Mutating a Minibinder Against a BACON Domain-Containing Protein

The target was a BACON domain-containing protein from Parabacteroides.

Target sequence: MPTVYIGKSQEDYSSGSSSINAPGGNATTTLYAYTKTGTPTSYSWNAEFYGECDRWYTYPSGNRLDVSVYLNSQHYGGYLRITCAMYNGSSLIGTATYYLNVNP

Starting binder sequence: GSKHKGQPVLILPSESAAERVKNRIREFVKEYNASQPDRLGIVDKITFEIIEENGKVKLRYSFELYEDVTVEEARRFVAALEKFVERLLQ

Co-folded model of the target and the binder:
């Protein structure tokens, strides 16, 4: 089990990625940041899209990130590279990375 | 703290159309920020790129909201922005 990770649940510590399907429409998912032990006092989320899409949005709230991606019928999709830095006070515990593949 | 983010892309018929749409979106965001009760604004940063790719002109714009913006405020802004852009492109 890694020191820090992102997943769809606390048990999802080894996947590092998932896929959503957005065939000519909106697709959404929710991701969570976890630590191996304890609970971080703060979270710093970031995301960057690689590929072609109509638009994407991220909505962080503590250890939770809601993600929306829209593809029109011509877009091939791509992936979001999502990161979350997790802190105990001012001390960085670690930064987790997760890939969200977006399929037409 | 973390910022809510978004990055829409519009396909437009010309560079001049993209420049006009960019200016309209910039003004919308300015007005949206100014209209917010009890806070200085919602949108912290917005940047624009006009890109010519595969014979198409694209306007890509990226925004970040202030760290203390709630999810509900963020979703309200996104809905307002999408409605504005939809009407602008009719």
């Amino acid at each position: 089990m890694p020191t820090v990770y992102i997943g769809k649940s606390q048990e999802d510590y080894s996947s590092g990625s998932s896929s959503i399907n957005a065939p000519g429409g909106n697709a959404t998912t929710t991701l969570y940041a976890y630590t191996k032990t304890g609970t971080p006092t703060s979270y710093s989320w970031n995301a960057e899209f690689y590929g072609e899409c109509d638009r994407w949005y991220t909505y962080p709230s503590g250890n939770r990130l809601d993600v929306s991606v829209y593809l029109n019928s011509q877009h091939y999709g791509g992936y979001l590279r999502i990161t979350c830095a997790m802190y105990n006070g001012s001390s960085l515990i670690g930064t987790a990375t997760y890939y969200l593949n977006v399929n037409p | 703290g973390s910022k809510h983010k978004g990055q829409p892309v519009l396909i437009l018929p010309s560079e001049s159309a993209a420049e006009r749409v960019k200016n309209r979106i910039r003004e919308f965001v300015k007005e949206y920020n100014a209209s917010q009760p009890d806070r200085l604004g919602i949108v912290d940063k917005i940047t624009f790129e006009i890109i010519e790719e595969n014979g198409k002109v694209k306007l890509r714009y990226s925004f970040e909201l202030y760290e203390d913006v709630t999810v509900e405020e963020a979703r309200r802004f996104v809905a307002a922005l999408e409605k504005f852009v939809e009407r602008l492109l009719q």

All structures and binding outcomes described here were predicted by computation, and none was measured.

Variant 1. Predicted affinity fell sharply with the binder mutation Lys58Tyr. Lys58, on the binder's third strand, had formed a salt bridge with target Glu52, whereas tyrosine hardly reached that residue. A neutral ring cannot pair with a carboxylate as a charged amine does, which probably accounted for the loss.

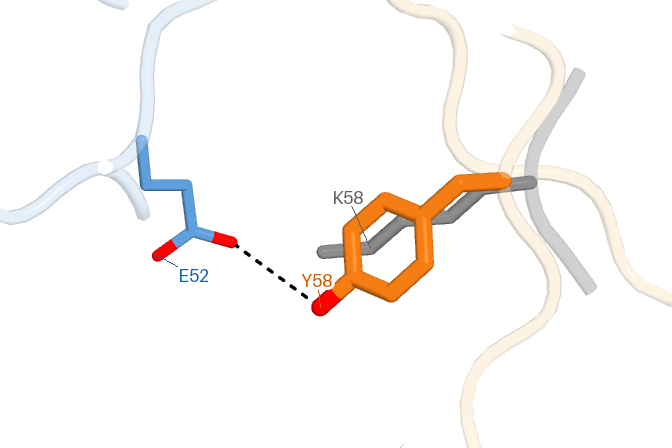
Lys58Tyr beside target Glu52, with the old side chain in gray, the new one in orange and the target's residues in blue. These views use one predicted model apiece and draw its polar contacts as dashes; the text follows the consensus of the predictions, so the two can differ.

Variant 2. His4Leu was evaluated for its effect on binding, and the prediction was strongly unfavorable. In the binder's N-terminal loop, His4 had rested against target Tyr59 and Pro60, while leucine lay against Thr58 and Tyr59. Binder Pro8 gained contact with target Tyr57, but binder Ser2 lost its packing against target Trp45. The branched side chain may have shifted the loop out of its preferred position.

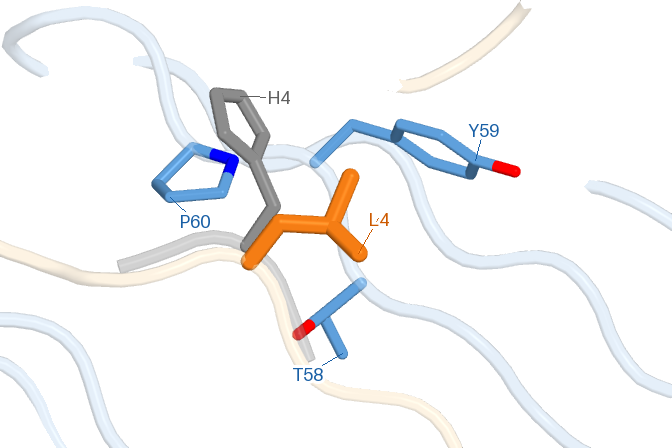
His4Leu with target Thr58, Tyr59 and Pro60.

Variant 3. With Lys5Met in place, the binder outperformed the baseline in predicted binding. This position on the first strand kept its backbone hydrogen bond to target Thr58, but exchanged a hydrogen bond to target Asn46 for packing against Trp56. Methionine's flexible, nonpolar side chain suits the face of an indole ring, and that contact was apparently worth more than the polar one. This variant became the baseline.

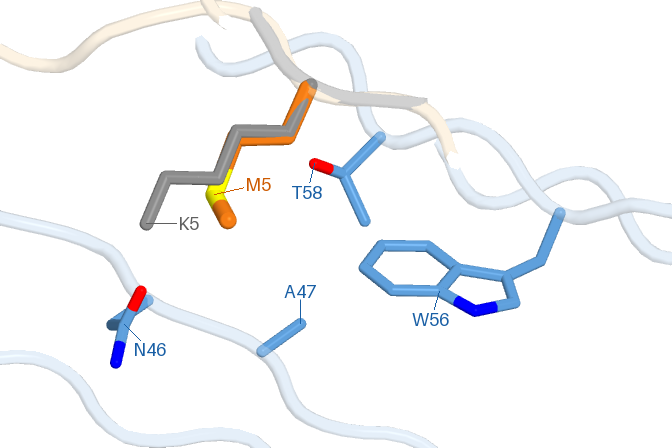
Lys5Met with target Asn46, Ala47, Trp56 and Thr58.

Variant 4. The modelled grip of the Lys3Met, Gln7Lys, Phe63Val and Arg75Phe variant was far looser than the baseline's. No reliable binding arrangement emerged, so only the former contacts could be examined. Binder Lys3 had merely grazed target Pro60, but Gln7 had packed against and hydrogen-bonded to target Trp56, and Phe63 had leaned on target Tyr57. Arg75, on the binder's second helix, had lain against target Tyr59 and paired with Asp66. Phenylalanine could not supply that charge, although the loss could not be assigned to one mutation.

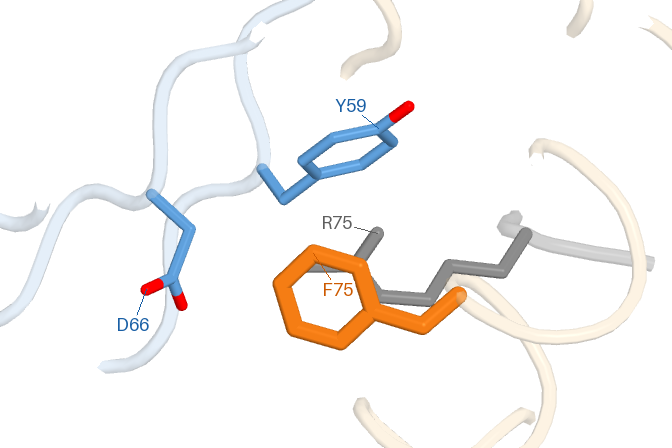
Arg75Phe with target Tyr59 and Asp66.

Variant 5. Predicted affinity dropped steeply for the combination of Met5Arg, Lys58Pro, Arg75Asn and Glu82Lys. The binder's placement on the target was uncertain. The mutations removed the methionine beside target Trp56, along with the binder's partners in the salt bridges to target Glu52, Asp66 and Arg55. Proline also tends to disrupt strands, and a lysine at position 82 might repel target Arg55. Any of these effects could have contributed.

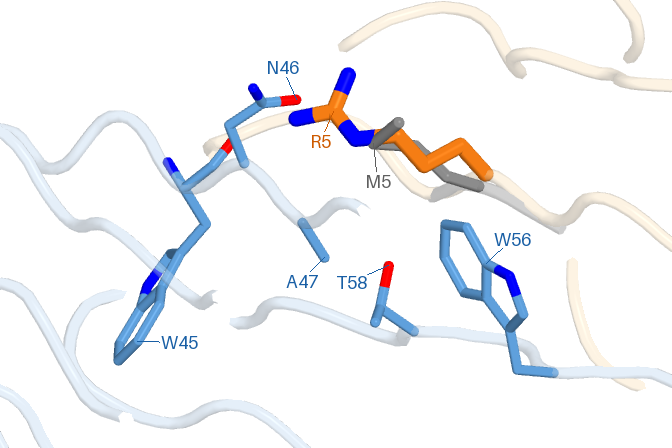
Met5Arg, laid onto the baseline's pose, with target Trp45, Asn46, Ala47, Trp56 and Thr58.

Variant 6. Ser2Ile, Met5Glu, Phe63Tyr and Val78Ile were assessed together, and the binding prediction was very unfavorable. The binder sat differently on the target. Its Ser2 had hydrogen-bonded to the backbone of target Tyr43 and Trp45, whereas isoleucine touched Ser61. Binder residue 5 moved from target Trp56 and Thr58 to Pro60, and residues 63 and 78 both left target Tyr57. Even the seemingly conservative mutations thus ended up with altered contacts, though which of the four moved the binder was unclear.

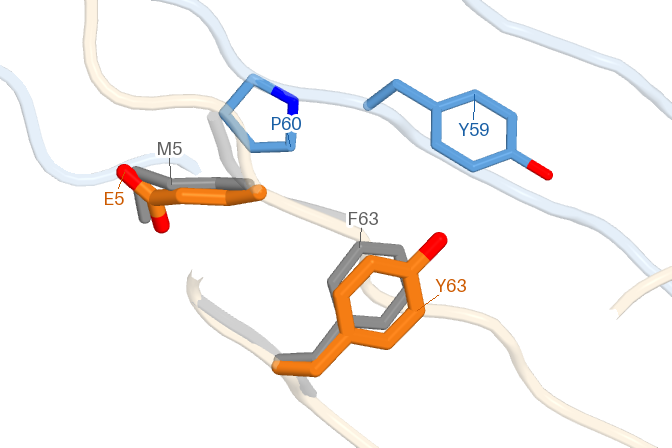
Met5Glu and Phe63Tyr with target Tyr59 and Pro60, the old binder being laid onto the new pose.

Variant 7. Carrying Gln7Thr, Lys58Ala, Phe63Tyr and Arg75Lys, the binder was predicted to fall far short of the baseline. The model found no dependable way to seat it. Threonine is shorter than the glutamine that had reached across target Trp56, and alanine cannot pair with target Glu52. The other two mutations altered the side chains that had met target Tyr57, Tyr59 and Asp66. Their separate effects remained unknown.

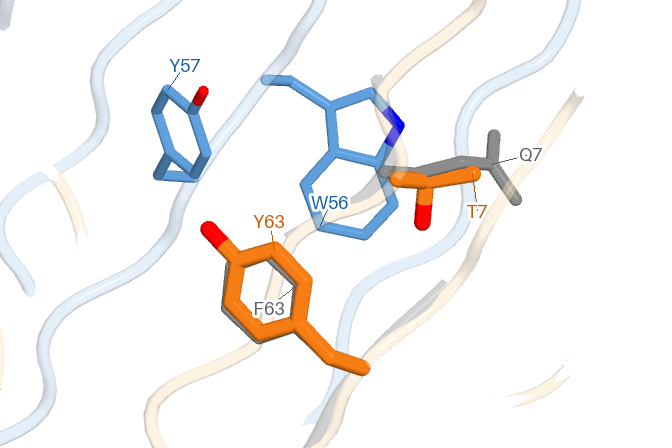
Gln7Thr and Phe63Tyr, laid onto the baseline's pose, with target Trp56 and Tyr57.

Variant 8. The Arg75Tyr variant's predicted hold on the target was much weaker than the baseline's. Tyrosine still packed against target Tyr59, but the salt bridge to target Asp66 was gone. Because this mutation stood alone, it suggested that packing was not enough here. Arginine offers both a flat group that can lie against a ring and a charge for the neighboring acid.

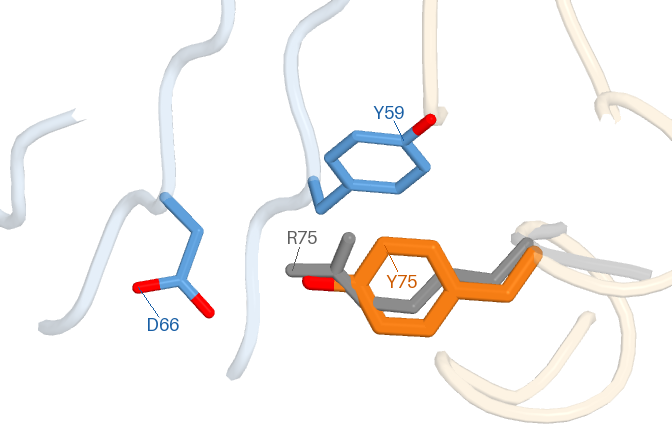
Arg75Tyr with target Tyr59 and Asp66.

Variant 9. Computed affinity went down markedly with Ser62Asp. Neither residue at this position on the third strand made steady contact with the target, so direct contacts did not explain the result. Elsewhere, binder Glu53 came close to target Glu52, bringing like charges together. Aspartate is also a poor strand former, so the effect may have been indirect.

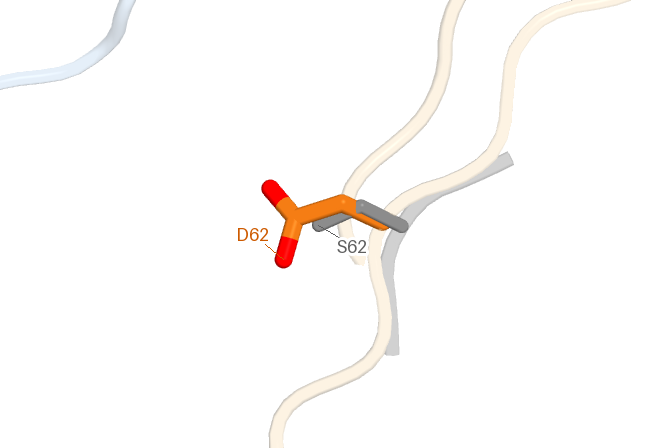
Ser62Asp, with no target residue close enough to be drawn.

Variant 10. Lys3Arg, His4Ala, Val9Ile and Glu53Arg were evaluated as a set, and the predicted effect on binding was favorable. Binder residue 9, on the first strand, kept its backbone hydrogen bond to target Asp54, and the larger isoleucine added packing against target Glu52 and His75. Binder Arg3 and Ala4 only brushed the target. Arg53, on the second strand, made no steady contact, but it replaced an acid that could approach target Glu52.

Elsewhere in the binder, Met5 gained another hydrogen bond to target Thr58, Ile11 met target Gln74, and Lys58 added packing against target Glu52. Closer packing and a better charge match were both plausible causes, but no mutation could be credited alone. All four were carried into the new baseline.

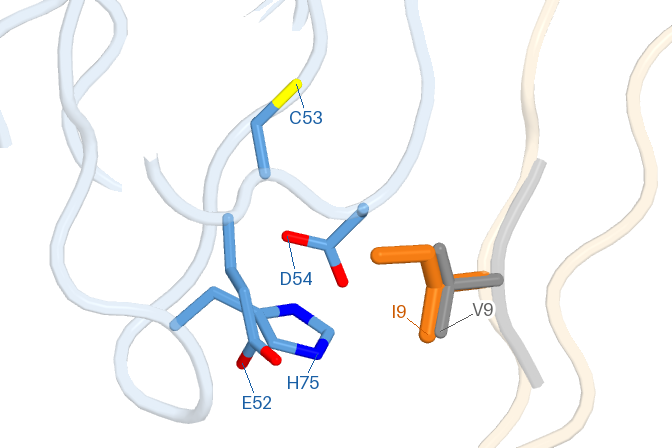
Val9Ile with target Glu52, Cys53, Asp54 and His75.

Variant 11. With Ala4Ser, Phe63Glu, Val71Gln and Val78His, the binder greatly underperformed the baseline in the prediction. Ser4 remained peripheral, and Gln71 still touched target Tyr59. His78 retained contact with target Tyr57 and Tyr59 and even added a hydrogen bond to the latter. However, Glu63 scarcely reached target Tyr57, and binder Ile9 lost its packing against target Glu52 and His75. Three nonpolar side chains beside the target's tyrosines had become polar, and one new hydrogen bond seemingly could not compensate.

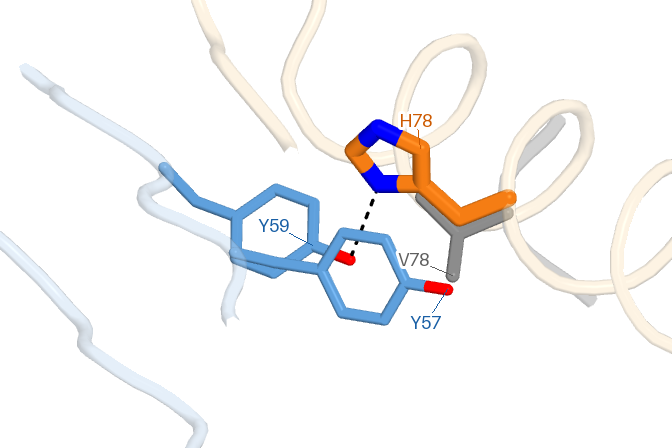
Val78His with target Tyr57 and Tyr59.

Variant 12. The expected grip of the Phe63Leu, Val71Ile, Ala74Thr and Glu82Ile variant was far looser than the baseline's. No trustworthy complex was obtained. Binder Val71 and Ala74 had packed against target Tyr59, where larger residues might crowd the ring, and leucine replaced the aromatic partner of target Tyr57. Binder Glu82, on the second helix, had formed a salt bridge with target Arg55 and a hydrogen bond with Tyr57, neither of which an isoleucine side chain can make.

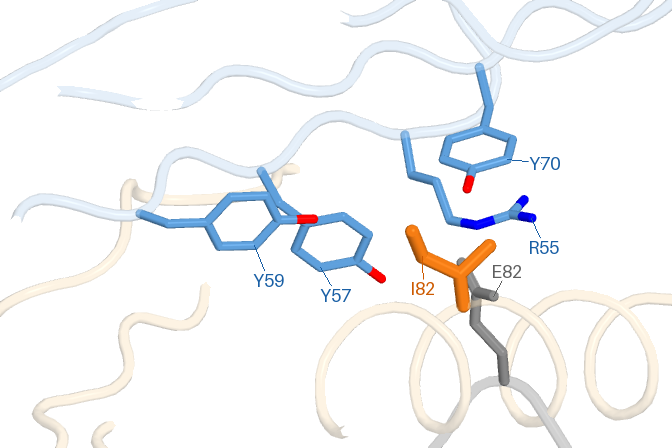
Glu82Ile with target Arg55, Tyr57, Tyr59 and Tyr70.

Variant 13. Predicted affinity declined with Ser2Gln, Ile9Val, Arg75Met and Glu82Asp. Binder Gln2 left target Tyr43 and Trp45 for Pro60, Ser61 and Gly62, and Val9 kept only its backbone bond to target Asp54. Met75 packed against target Tyr59 without pairing with Asp66. The shorter Asp82 preserved the polar bonds to target Arg55 and Tyr57 but no longer packed against them. The missing salt bridge to Asp66 echoed variant 8, though the other mutations may have shared responsibility.

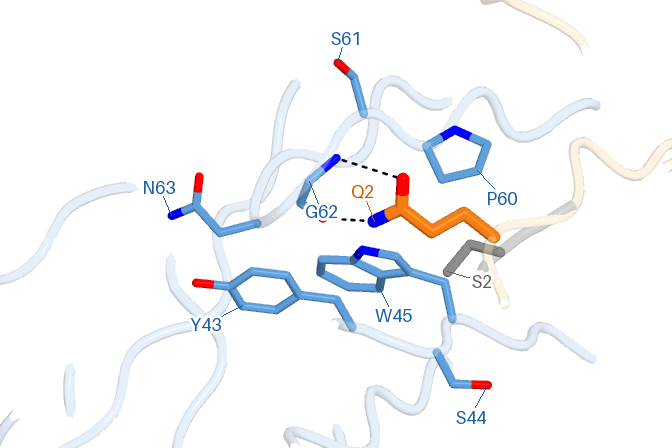
Ser2Gln with target Tyr43, Ser44, Trp45, Pro60, Ser61, Gly62 and Asn63.

Variant 14. Gly1Met was examined alone, and its computed effect on binding was about neutral. Both residues only skimmed target Tyr43 and Ser44. At the tip of the binder's chain, the added nonpolar bulk apparently found nothing to settle against, and glycine was retained.

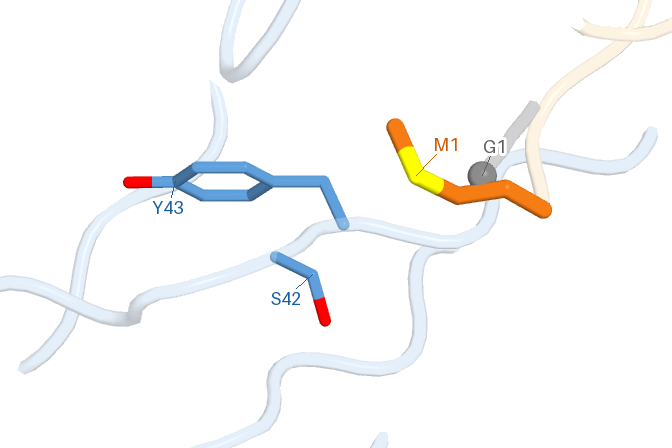
Gly1Met with target Ser42 and Tyr43.

Variant 15. With Ala4Gly, Ile11Thr, Ala74Val and Arg75Lys in place, predicted binding lagged far behind the baseline. The binder could not be positioned with confidence. Glycine may have loosened its N-terminal loop, threonine offered less nonpolar surface to target Gln74 and His75, and valine may have crowded target Tyr59. Lysine preserved the charge at position 75, but as in variant 7, the accompanying mutations obscured whether it could replace arginine.

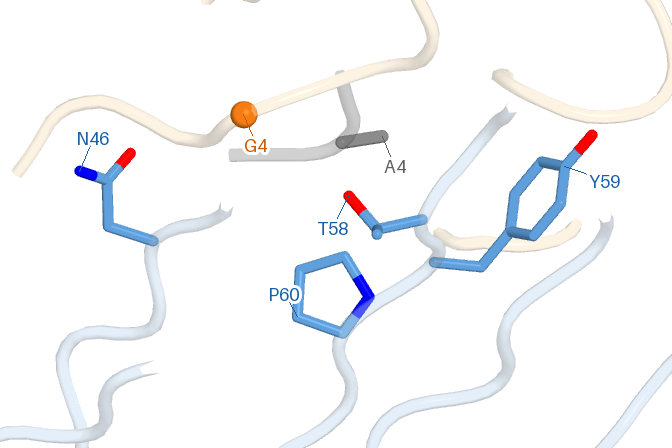
Ala4Gly, laid onto the baseline's pose, with target Asn46, Thr58, Tyr59 and Pro60.

Variant 16. The Ile11Leu variant's modelled grip was neither appreciably tighter nor looser than the baseline's. On the first strand, leucine kept contact with target Gln74 but not His75. Binder Ile9 lost its packing against target Glu52 and His75, and binder Lys58 its packing against Glu52. These contacts therefore seemed dispensable, a caution against crediting them for the gain in variant 10. The baseline was unchanged.

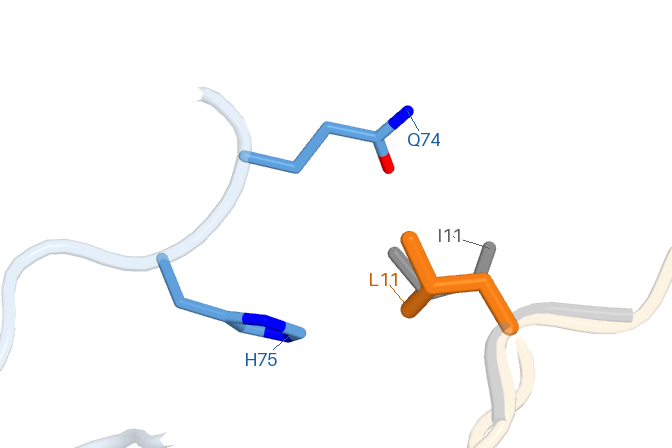
Ile11Leu with target Gln74 and His75.

The best design overall was variant 10, which carried Lys3Arg, His4Ala, Lys5Met, Val9Ile and Glu53Arg and was predicted to bind far better than the starting binder.

Final binder sequence: GSRAMGQPILILPSESAAERVKNRIREFVKEYNASQPDRLGIVDKITFEIIERNGKVKLRYSFELYEDVTVEEARRFVAALEKFVERLLQ

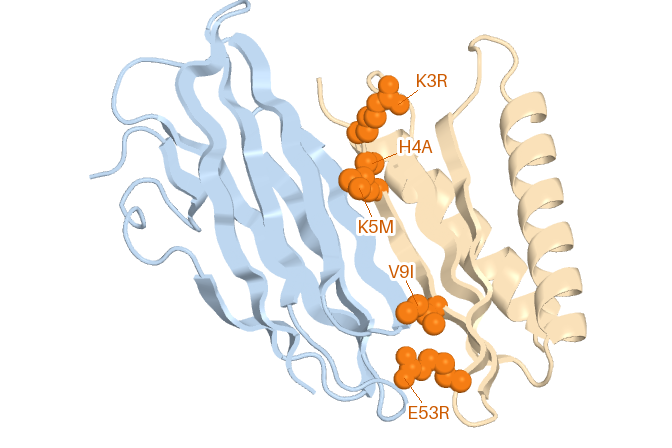
The final complex, with the target in pale blue, the binder in pale orange and the side chains that differ from the start as orange spheres.

The predictions favored a binder whose first strand paired with the target's backbone, joining binder residues 5, 7 and 9 to target Thr58, Trp56 and Asp54. Methionine was preferred over lysine at position 5, lying against target Trp56 together with binder Gln7. Binder Ser2 held the N-terminal loop against target Tyr43 and Trp45. Target Tyr57 and Tyr59 were covered by nonpolar side chains, the aromatic Phe63 and the small Val71, Ala74 and Val78, although these were varied only in combinations.

Around this core, the favored design had complementary charges: binder Lys58 for target Glu52, Arg75 for Asp66, and Glu82 for Arg55. Single mutations supported the first two pairs most directly. Positions 1 and 11 tolerated the nonpolar replacements tried. The predictions argued against exchanging the paired charges for neutral residues, placing leucine at position 4 or aspartate at position 62, and, less certainly, making the surface facing the target's tyrosines more polar or bulky.